# Minibinder variants against a Streptomycetaceae DUF1871 protein

The target is a DUF1871 domain-containing protein from Streptomycetaceae.

Target sequence: MRPGTDAAENDLRHLLNEWDPIGVADDVQDEYDCMLAPLLQRLRGGADQADIGAFLRQELEDHFGLDPLGLRPDAMAARVIDWWATVGRADRAGCV

Starting minibinder: SNELSSEAKKQALRVIKAAIREVRRAARAGREPRLELSEEEREYARKARLFMEQFPKSAERAVASGLKLSEEEARERAERLREEYFPPQ

The predicted pose of the binder on its target:
């Protein structure tokens, strides 16, 4: 069971579907689910924006067969990092 | 109605993406594309055709993104990919 993890996965899935580098999110909402656990593992391990950007570029090229240049993976990495920071703040507020 | 499940859509996209990658690779090499699918992936080819028929705009966008084509070029190319690599059974 993954309490709290399911909420983070749902948030991250939403972010990835908004980015939608393949263009299929209108009809396929789980195309990017393969990235959820690896991203969360990296974030829990303290990955910064550069680490997340490198992961996203590698996935675009190797997994999805896309040229990363026009897809702005560094901007998406920044959104992921900003989102992760809000998860940390909410956890600390809930614990107080 | 033959509605595709979420798993069937993922399987379809796996082979559609493989076809797009082969077209790109073949073009870079100056050769004709030749999609080779494993036994398991050949079953997914039927789902790929259904996906392209039922969700043509998503298929067109995937082709446009993967091959860097205009909307008009991607529409025609998606139809050609469907008929050449994912013919009806």
């Amino acid at each position: 069971m993954r309490p709290g993890t399911d909420a983070a996965e749902n948030d991250l899935r939403h972010l990835l579907n908004e980015w939608d580098p393949i263009g299929v999110a209108d009809d396929v909402q789980d195309e990017y689910d393969c990235m959820l656990a690896p991203l969360l593992q990296r974030l829990r391990g303290g990955a910064d924006q550069a680490d997340i950007g490198a992961f996203l570029r590698q996935e675009l090229e190797d997994h999805f067969g896309l040229d990363p240049l026009g897809l702005r993976p560094d901007a998406m990495a920044a959104r992921v990092i900003d989102w992760w920071a809000t998860v940390g703040r909410a956890d600390r507020a809930g614990c107080v | 109605s033959n509605e595709l499940s979420s798993e069937a859509k993922k399987q379809a996209l796996r082979v559609i993406k493989a076809a797009i990658r082969e077209v790109r690779r073949a073009a870079r090499a100056g050769r004709e594309p030749r999609l080779e699918l494993s036994e398991e992936e050949r079953e997914y080819a039927r789902k790929a055709r259904l996906f392209m028929e039922q969700f043509p705009k998503s298929a067109e966008r995937a082709v446009a993104s993967g091959l860097k084509l205009s909307e008009e070029e991607a529409r025609e190319r998606a139809e050609r990919l469907r008929e050449e690599y994912f013919p009806p059974q």

All structures and binding changes here are computed predictions, not measurements.

## 1. Glutamate in place of Arg21

With glutamate in place of the binder's Arg21, binding is predicted to be worse. The arginine, on helix 1, lies against target Gly65, whereas the variant has no reliable docking. Reversing the charge beside an acidic target may be the cause. The starting sequence remains the working design.

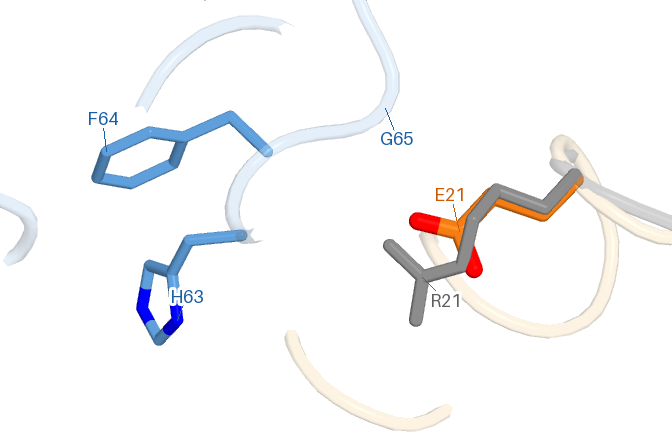
Glutamate (orange) in place of Arg21 (gray), overlaid on the earlier pose, with target His63, Phe64 and Gly65 (blue). Only one of the repeated predictions is pictured each time, with dashes for its possible hydrogen bonds; the text follows the consensus of the predictions, so the two can differ.

## 2. Tyrosine in place of Lys10

Tyrosine in place of Lys10 amounts to a large predicted setback. This helix 1 lysine only grazes target Asp30, yet the candidate cannot be placed with confidence. So slight a contact explains little, though the lost charge or the ring's bulk could matter.

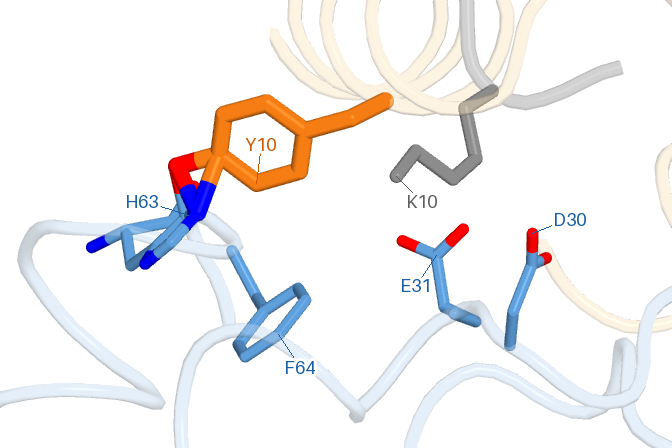
Tyrosine in place of Lys10, with target Asp30, Glu31, His63 and Phe64.

## 3. Aspartate in place of Lys17, threonine in place of Arg24

Applied to the working design, aspartate at 17 and threonine at 24 strongly disfavor predicted binding. On helix 1, Lys17 forms a salt bridge with target Glu31, and Arg24 hydrogen-bonds to the backbone of target Gly65. The double mutant has no dependable binding mode. I suspect repulsion between the aspartate and Glu31, but the pair does not separate the two effects.

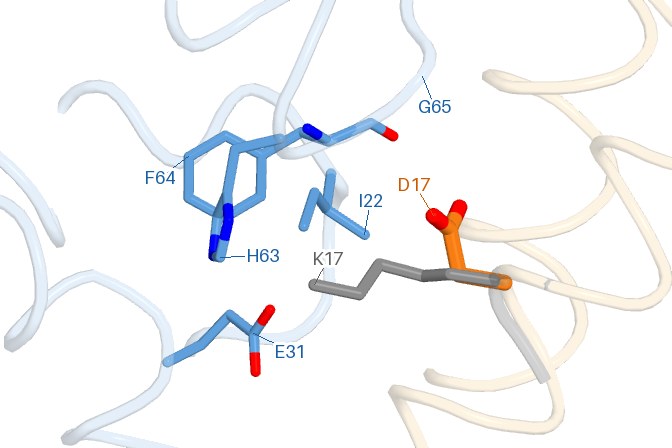
Aspartate in place of Lys17, overlaid on the earlier pose, with target Ile22, Glu31 and Phe64.

## 4. Arginine in place of Lys10, alanine in place of Ser65

If tested, the candidate with arginine at 10 and alanine at 65 is expected to come out ahead of the working design. Arg10 rests against target Asp30 and makes a salt bridge that the lysine did not. On helix 3, Ala65 trades the serine's hydrogen bond to the backbone of target Pro21 for nonpolar contact with target Ile22. Either could supply the gain, and both are carried forward.

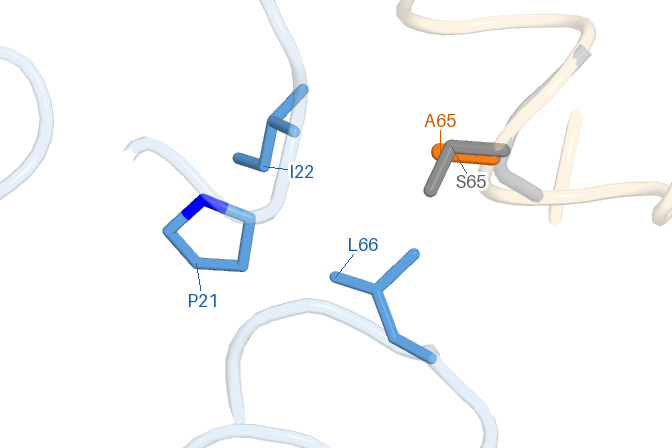
Alanine in place of Ser65, with target Pro21, Ile22 and Leu66.

## 5. Serine in place of Arg10, isoleucine in place of Ala62

With serine at 10 and isoleucine at 62, modelled binding is far worse. No convincing complex emerges. Serine cannot replace Arg10's salt bridge to target Asp30, and isoleucine adds bulk where helix 3 comes close enough for Ala62 to share a backbone hydrogen bond with target Ile22. Either mutation could be responsible.

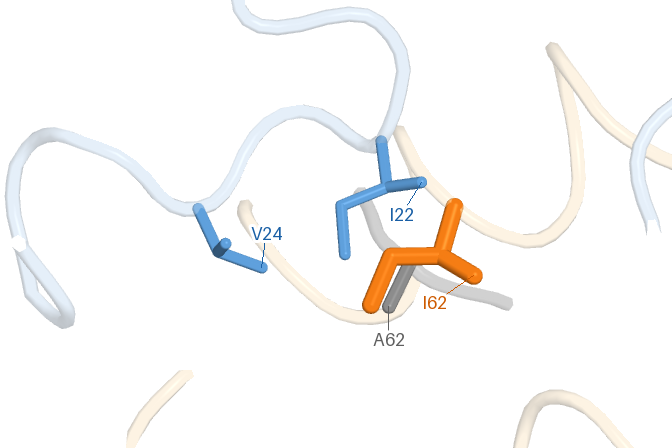
Isoleucine in place of Ala62, with target Ile22 and Val24.

## 6. Isoleucine in place of Lys9

The prediction for isoleucine in place of Lys9 is a large setback. From helix 1, the lysine donates a hydrogen bond to the backbone of target Asp27 and leans on target Val28. Isoleucine keeps the hydrocarbon character but has no side-chain donor, which may be why its docking is uncertain.

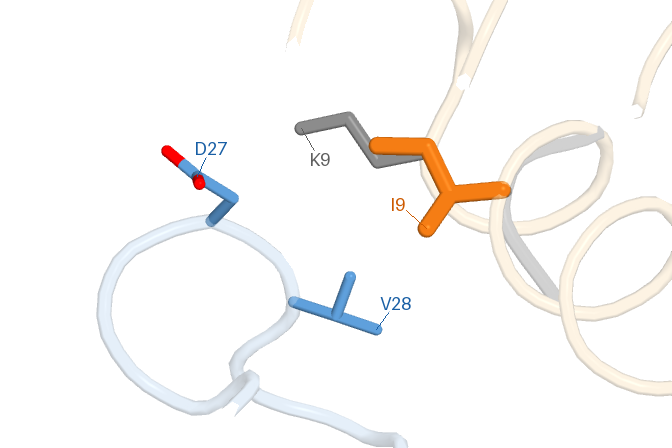
Isoleucine in place of Lys9, overlaid on the earlier pose, with target Asp27 and Val28.

## 7. Aspartate in place of Ala62

Introduced into the working design, aspartate at 62 strongly disfavors computed binding. Ala62 meets target Ile22 backbone to backbone, and the variant finds no well-defined seat. A carboxylate probably lacks both room and solvation at such close range.

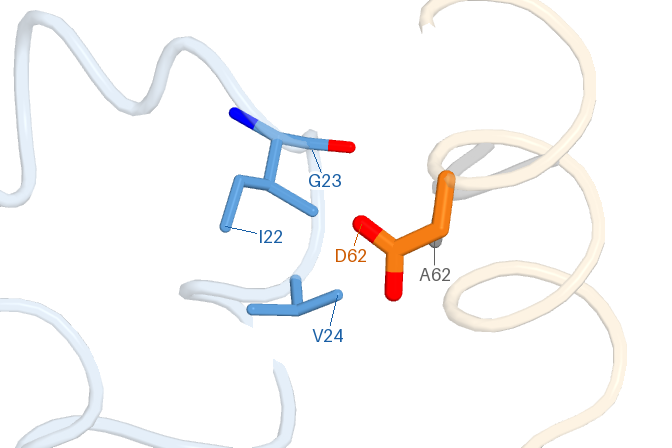
Aspartate in place of Ala62, overlaid on the earlier pose, with target Ile22, Gly23 and Val24.

## 8. Valine in place of Ala62

In a test, valine at 62 is expected to fall far behind the working design. Again the close approach to target Ile22 gives way to an unreliable placement. Since a nonpolar replacement fares badly too, size looks like the common problem.

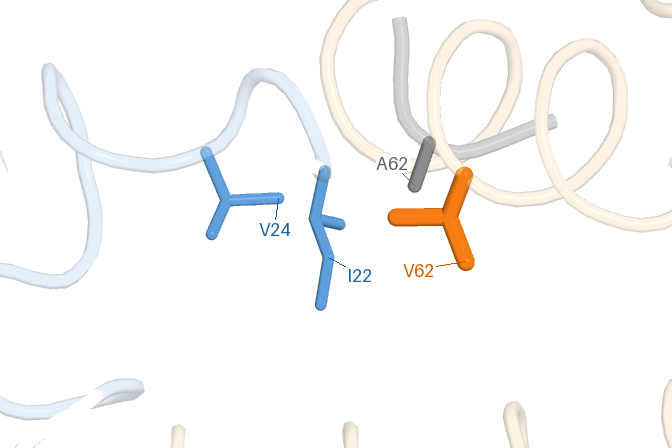
Valine in place of Ala62, with target Ile22 and Val24.

## 9. Arginine in place of Lys9

The variant with arginine at 9 is predicted to bind far worse. It keeps the charge, yet yields no trustworthy complex. The lysine's contacts with target Asp27 and Val28 may depend on a slender chain ending in a compact amine, which neither arginine nor isoleucine offers.

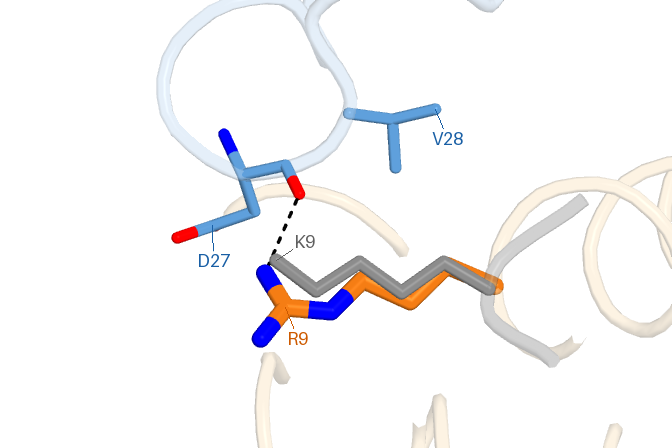
Arginine in place of Lys9, with target Asp27 and Val28.

## 10. Tryptophan in place of Ala65

Tryptophan at 65 is a major computed setback. The alanine's methyl group sits against target Ile22, and with an indole there the binder's position becomes uncertain. The ring plausibly holds helix 3 away from the target loop.

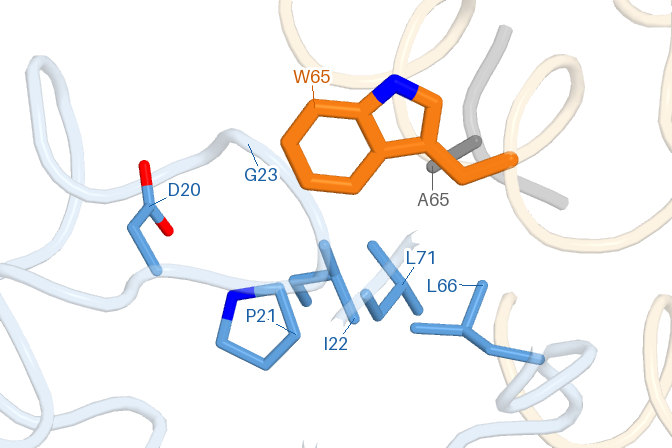
Tryptophan in place of Ala65, with target Pro21, Ile22, Leu66 and Leu71.

## 11. Asparagine in place of Arg24

Applied to the working design, asparagine at 24 favors predicted binding. The arginine's hydrogen bond to the backbone of target Gly65 disappears, and the shorter amide only brushes that residue. The contacts do not explain the gain. Asn24 joins the working design.

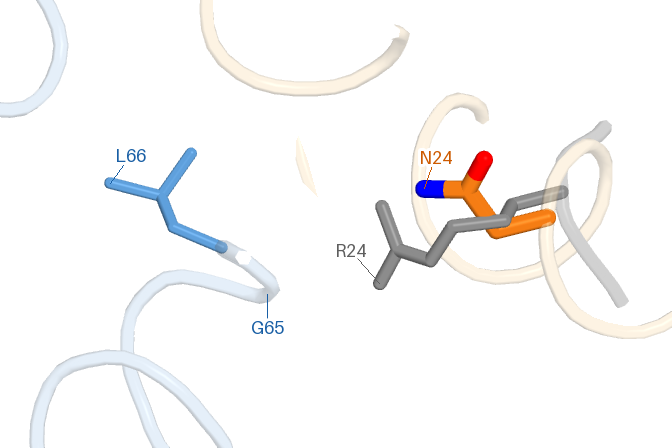
Asparagine in place of Arg24, with target Gly65 and Leu66.

## 12. Histidine in place of Ser58

If tested, histidine at 58 is expected to trail the working design by a wide margin. Ser58, on helix 3, nestles against target Val24 and Asp27 and hydrogen-bonds to the latter. The candidate has no settled docking, perhaps because an imidazole cannot fit the serine's space.

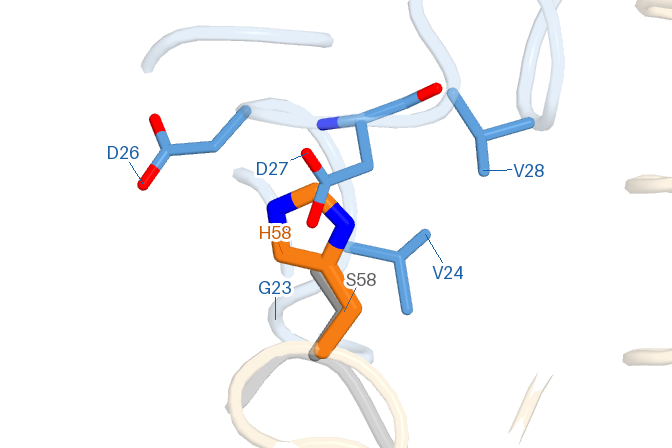
Histidine in place of Ser58, overlaid on the earlier pose, with target Val24, Asp26 and Asp27.

## 13. Tyrosine in place of Arg21, histidine in place of Arg61

For the variant with tyrosine at 21 and histidine at 61, predicted binding is much poorer. In the working design, Arg21 hydrogen-bonds to the backbone of target His63 and lies against Gly65, whereas tyrosine merely skims target Phe64 and Gly65.

On helix 3, His61 retains the arginine's packing and backbone hydrogen bond with target Gly23, but loses the salt bridge to target Asp26. Binder Ala65 also parts from target Ile22. Both helices give up contacts, so neither mutation can take the blame alone.

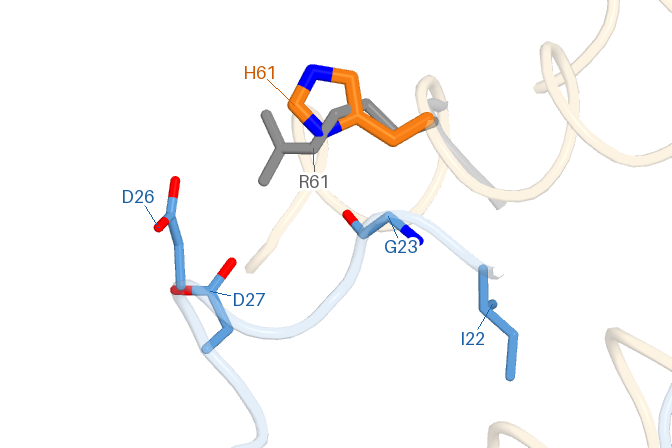
Histidine in place of Arg61, with target Ile22, Gly23, Asp26 and Asp27.

## 14. Arginine in place of Lys17

Arginine at 17 is a predicted improvement. Like the lysine, it pairs with target Glu31 and lies against target Phe64, and its flat guanidinium may suit that combination of carboxylate and ring better. Elsewhere, binder Arg10 gains contact with Glu31, while binder Ala62 loses its backbone hydrogen bond to target Ile22, suggesting a small shift in seating. Arg17 is carried forward.

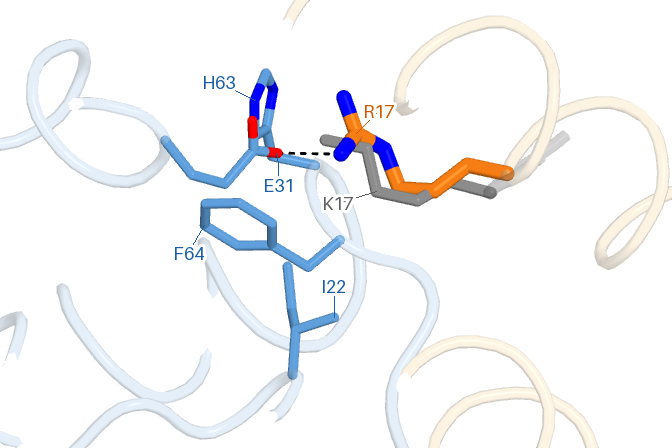
Arginine in place of Lys17, with target Ile22, Glu31, His63 and Phe64.

## 15. Histidine in place of Arg17

Placed in the working design, histidine at 17 strongly disfavors modelled binding. It touches target Ile22 and Phe64 and hydrogen-bonds to the Phe64 backbone, while binder Arg21 gains contact with target Gly65. The salt bridge to target Glu31 is gone, however, and the new contacts apparently cannot make up for it.

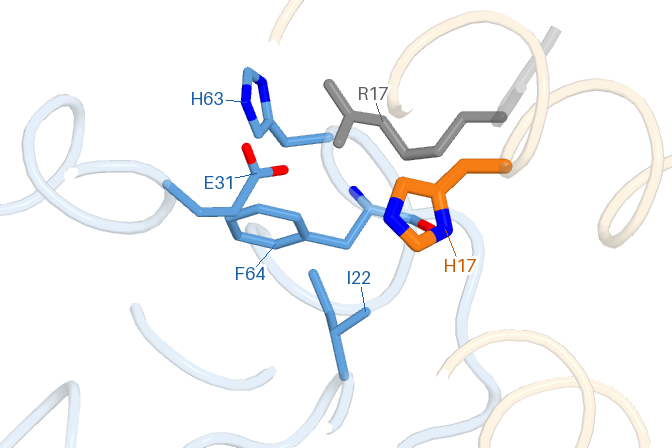
Histidine in place of Arg17, with target Ile22, Glu31, His63 and Phe64.

## 16. Aspartate in place of Lys57, threonine in place of Ser58

Tested together, aspartate at 57 and threonine at 58 are expected to come out far behind the working design. Position 57, on helix 3, has no persistent target contact before or after, and threonine reproduces the serine's contacts with target Val24 and Asp27. The visible loss is binder Arg61's salt bridge to target Asp26, which either mutation might disturb.

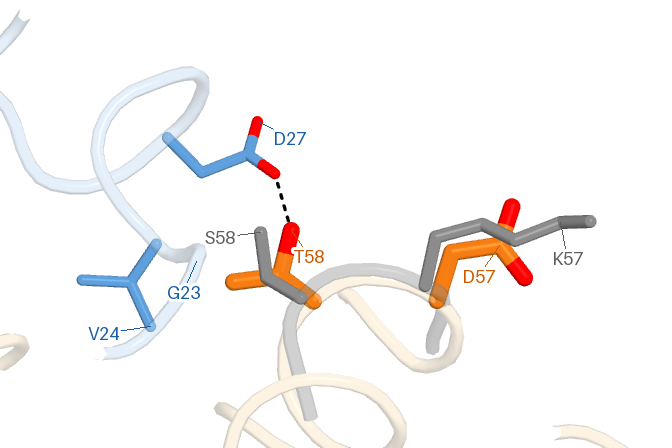
Threonine in place of Ser58 and aspartate in place of Lys57, with target Gly23, Val24 and Asp27.

## 17. Threonine in place of Ser58

With threonine at 58 alone, predicted binding is again far worse, so this mutation is sufficient for a large loss. Its contacts with target Val24 and Asp27 persist, while binder Arg10 no longer rests on target Glu31. That hardly explains so large a drop, although the extra methyl group may nudge the binder out of register. Ser58 stays.

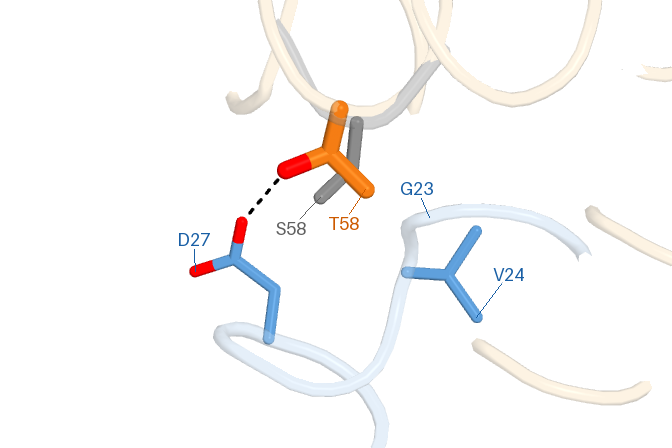
Threonine in place of Ser58, with target Gly23, Val24 and Asp27.

## The best design and what the target wants

Candidate 14 is the best overall, carrying Arg10, Arg17, Asn24 and Ala65. Its interface is confidently modelled, and its predicted binding is far better than that of the start.

Final sequence: SNELSSEAKRQALRVIRAAIREVNRAARAGREPRLELSEEEREYARKARLFMEQFPKSAERAVAAGLKLSEEEARERAERLREEYFPPQ

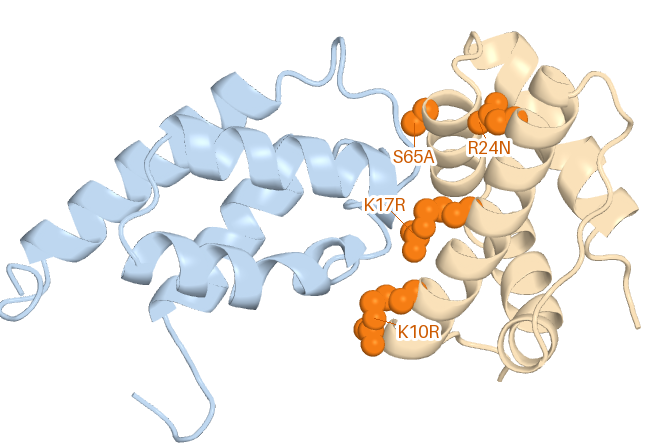
The final complex, with the target pale blue, the binder pale orange and the side chains that differ from the start as orange spheres.

The predictions favor long, positive side chains facing the target's carboxylates: binder Arg10 with Asp30, Arg17 with Glu31, Arg61 with Asp26 and Lys68 with Asp67. They also favor keeping Lys9 and Arg21, which donate hydrogen bonds to the target backbone at Asp27 and His63. Lysine and arginine are not interchangeable, since lysine is preferred at 9 and arginine at 17. At 24, asparagine does better than arginine despite making less contact.

Nonpolar support comes from binder Leu13 against target Val24, Val28 and Glu31, binder Phe51 against Val28, and binder Phe55 against Asp27. Like Lys68, these positions are not varied, so their preferences are untested.

Where helix 3 meets the target loop from Ile22 to Asp27, the predictions favor small residues: serine at 58 and alanine at 62 and 65. They argue against enlarging these, even by a methyl group at 58, and against neutral or acidic replacements at 9, 10, 17 and 21.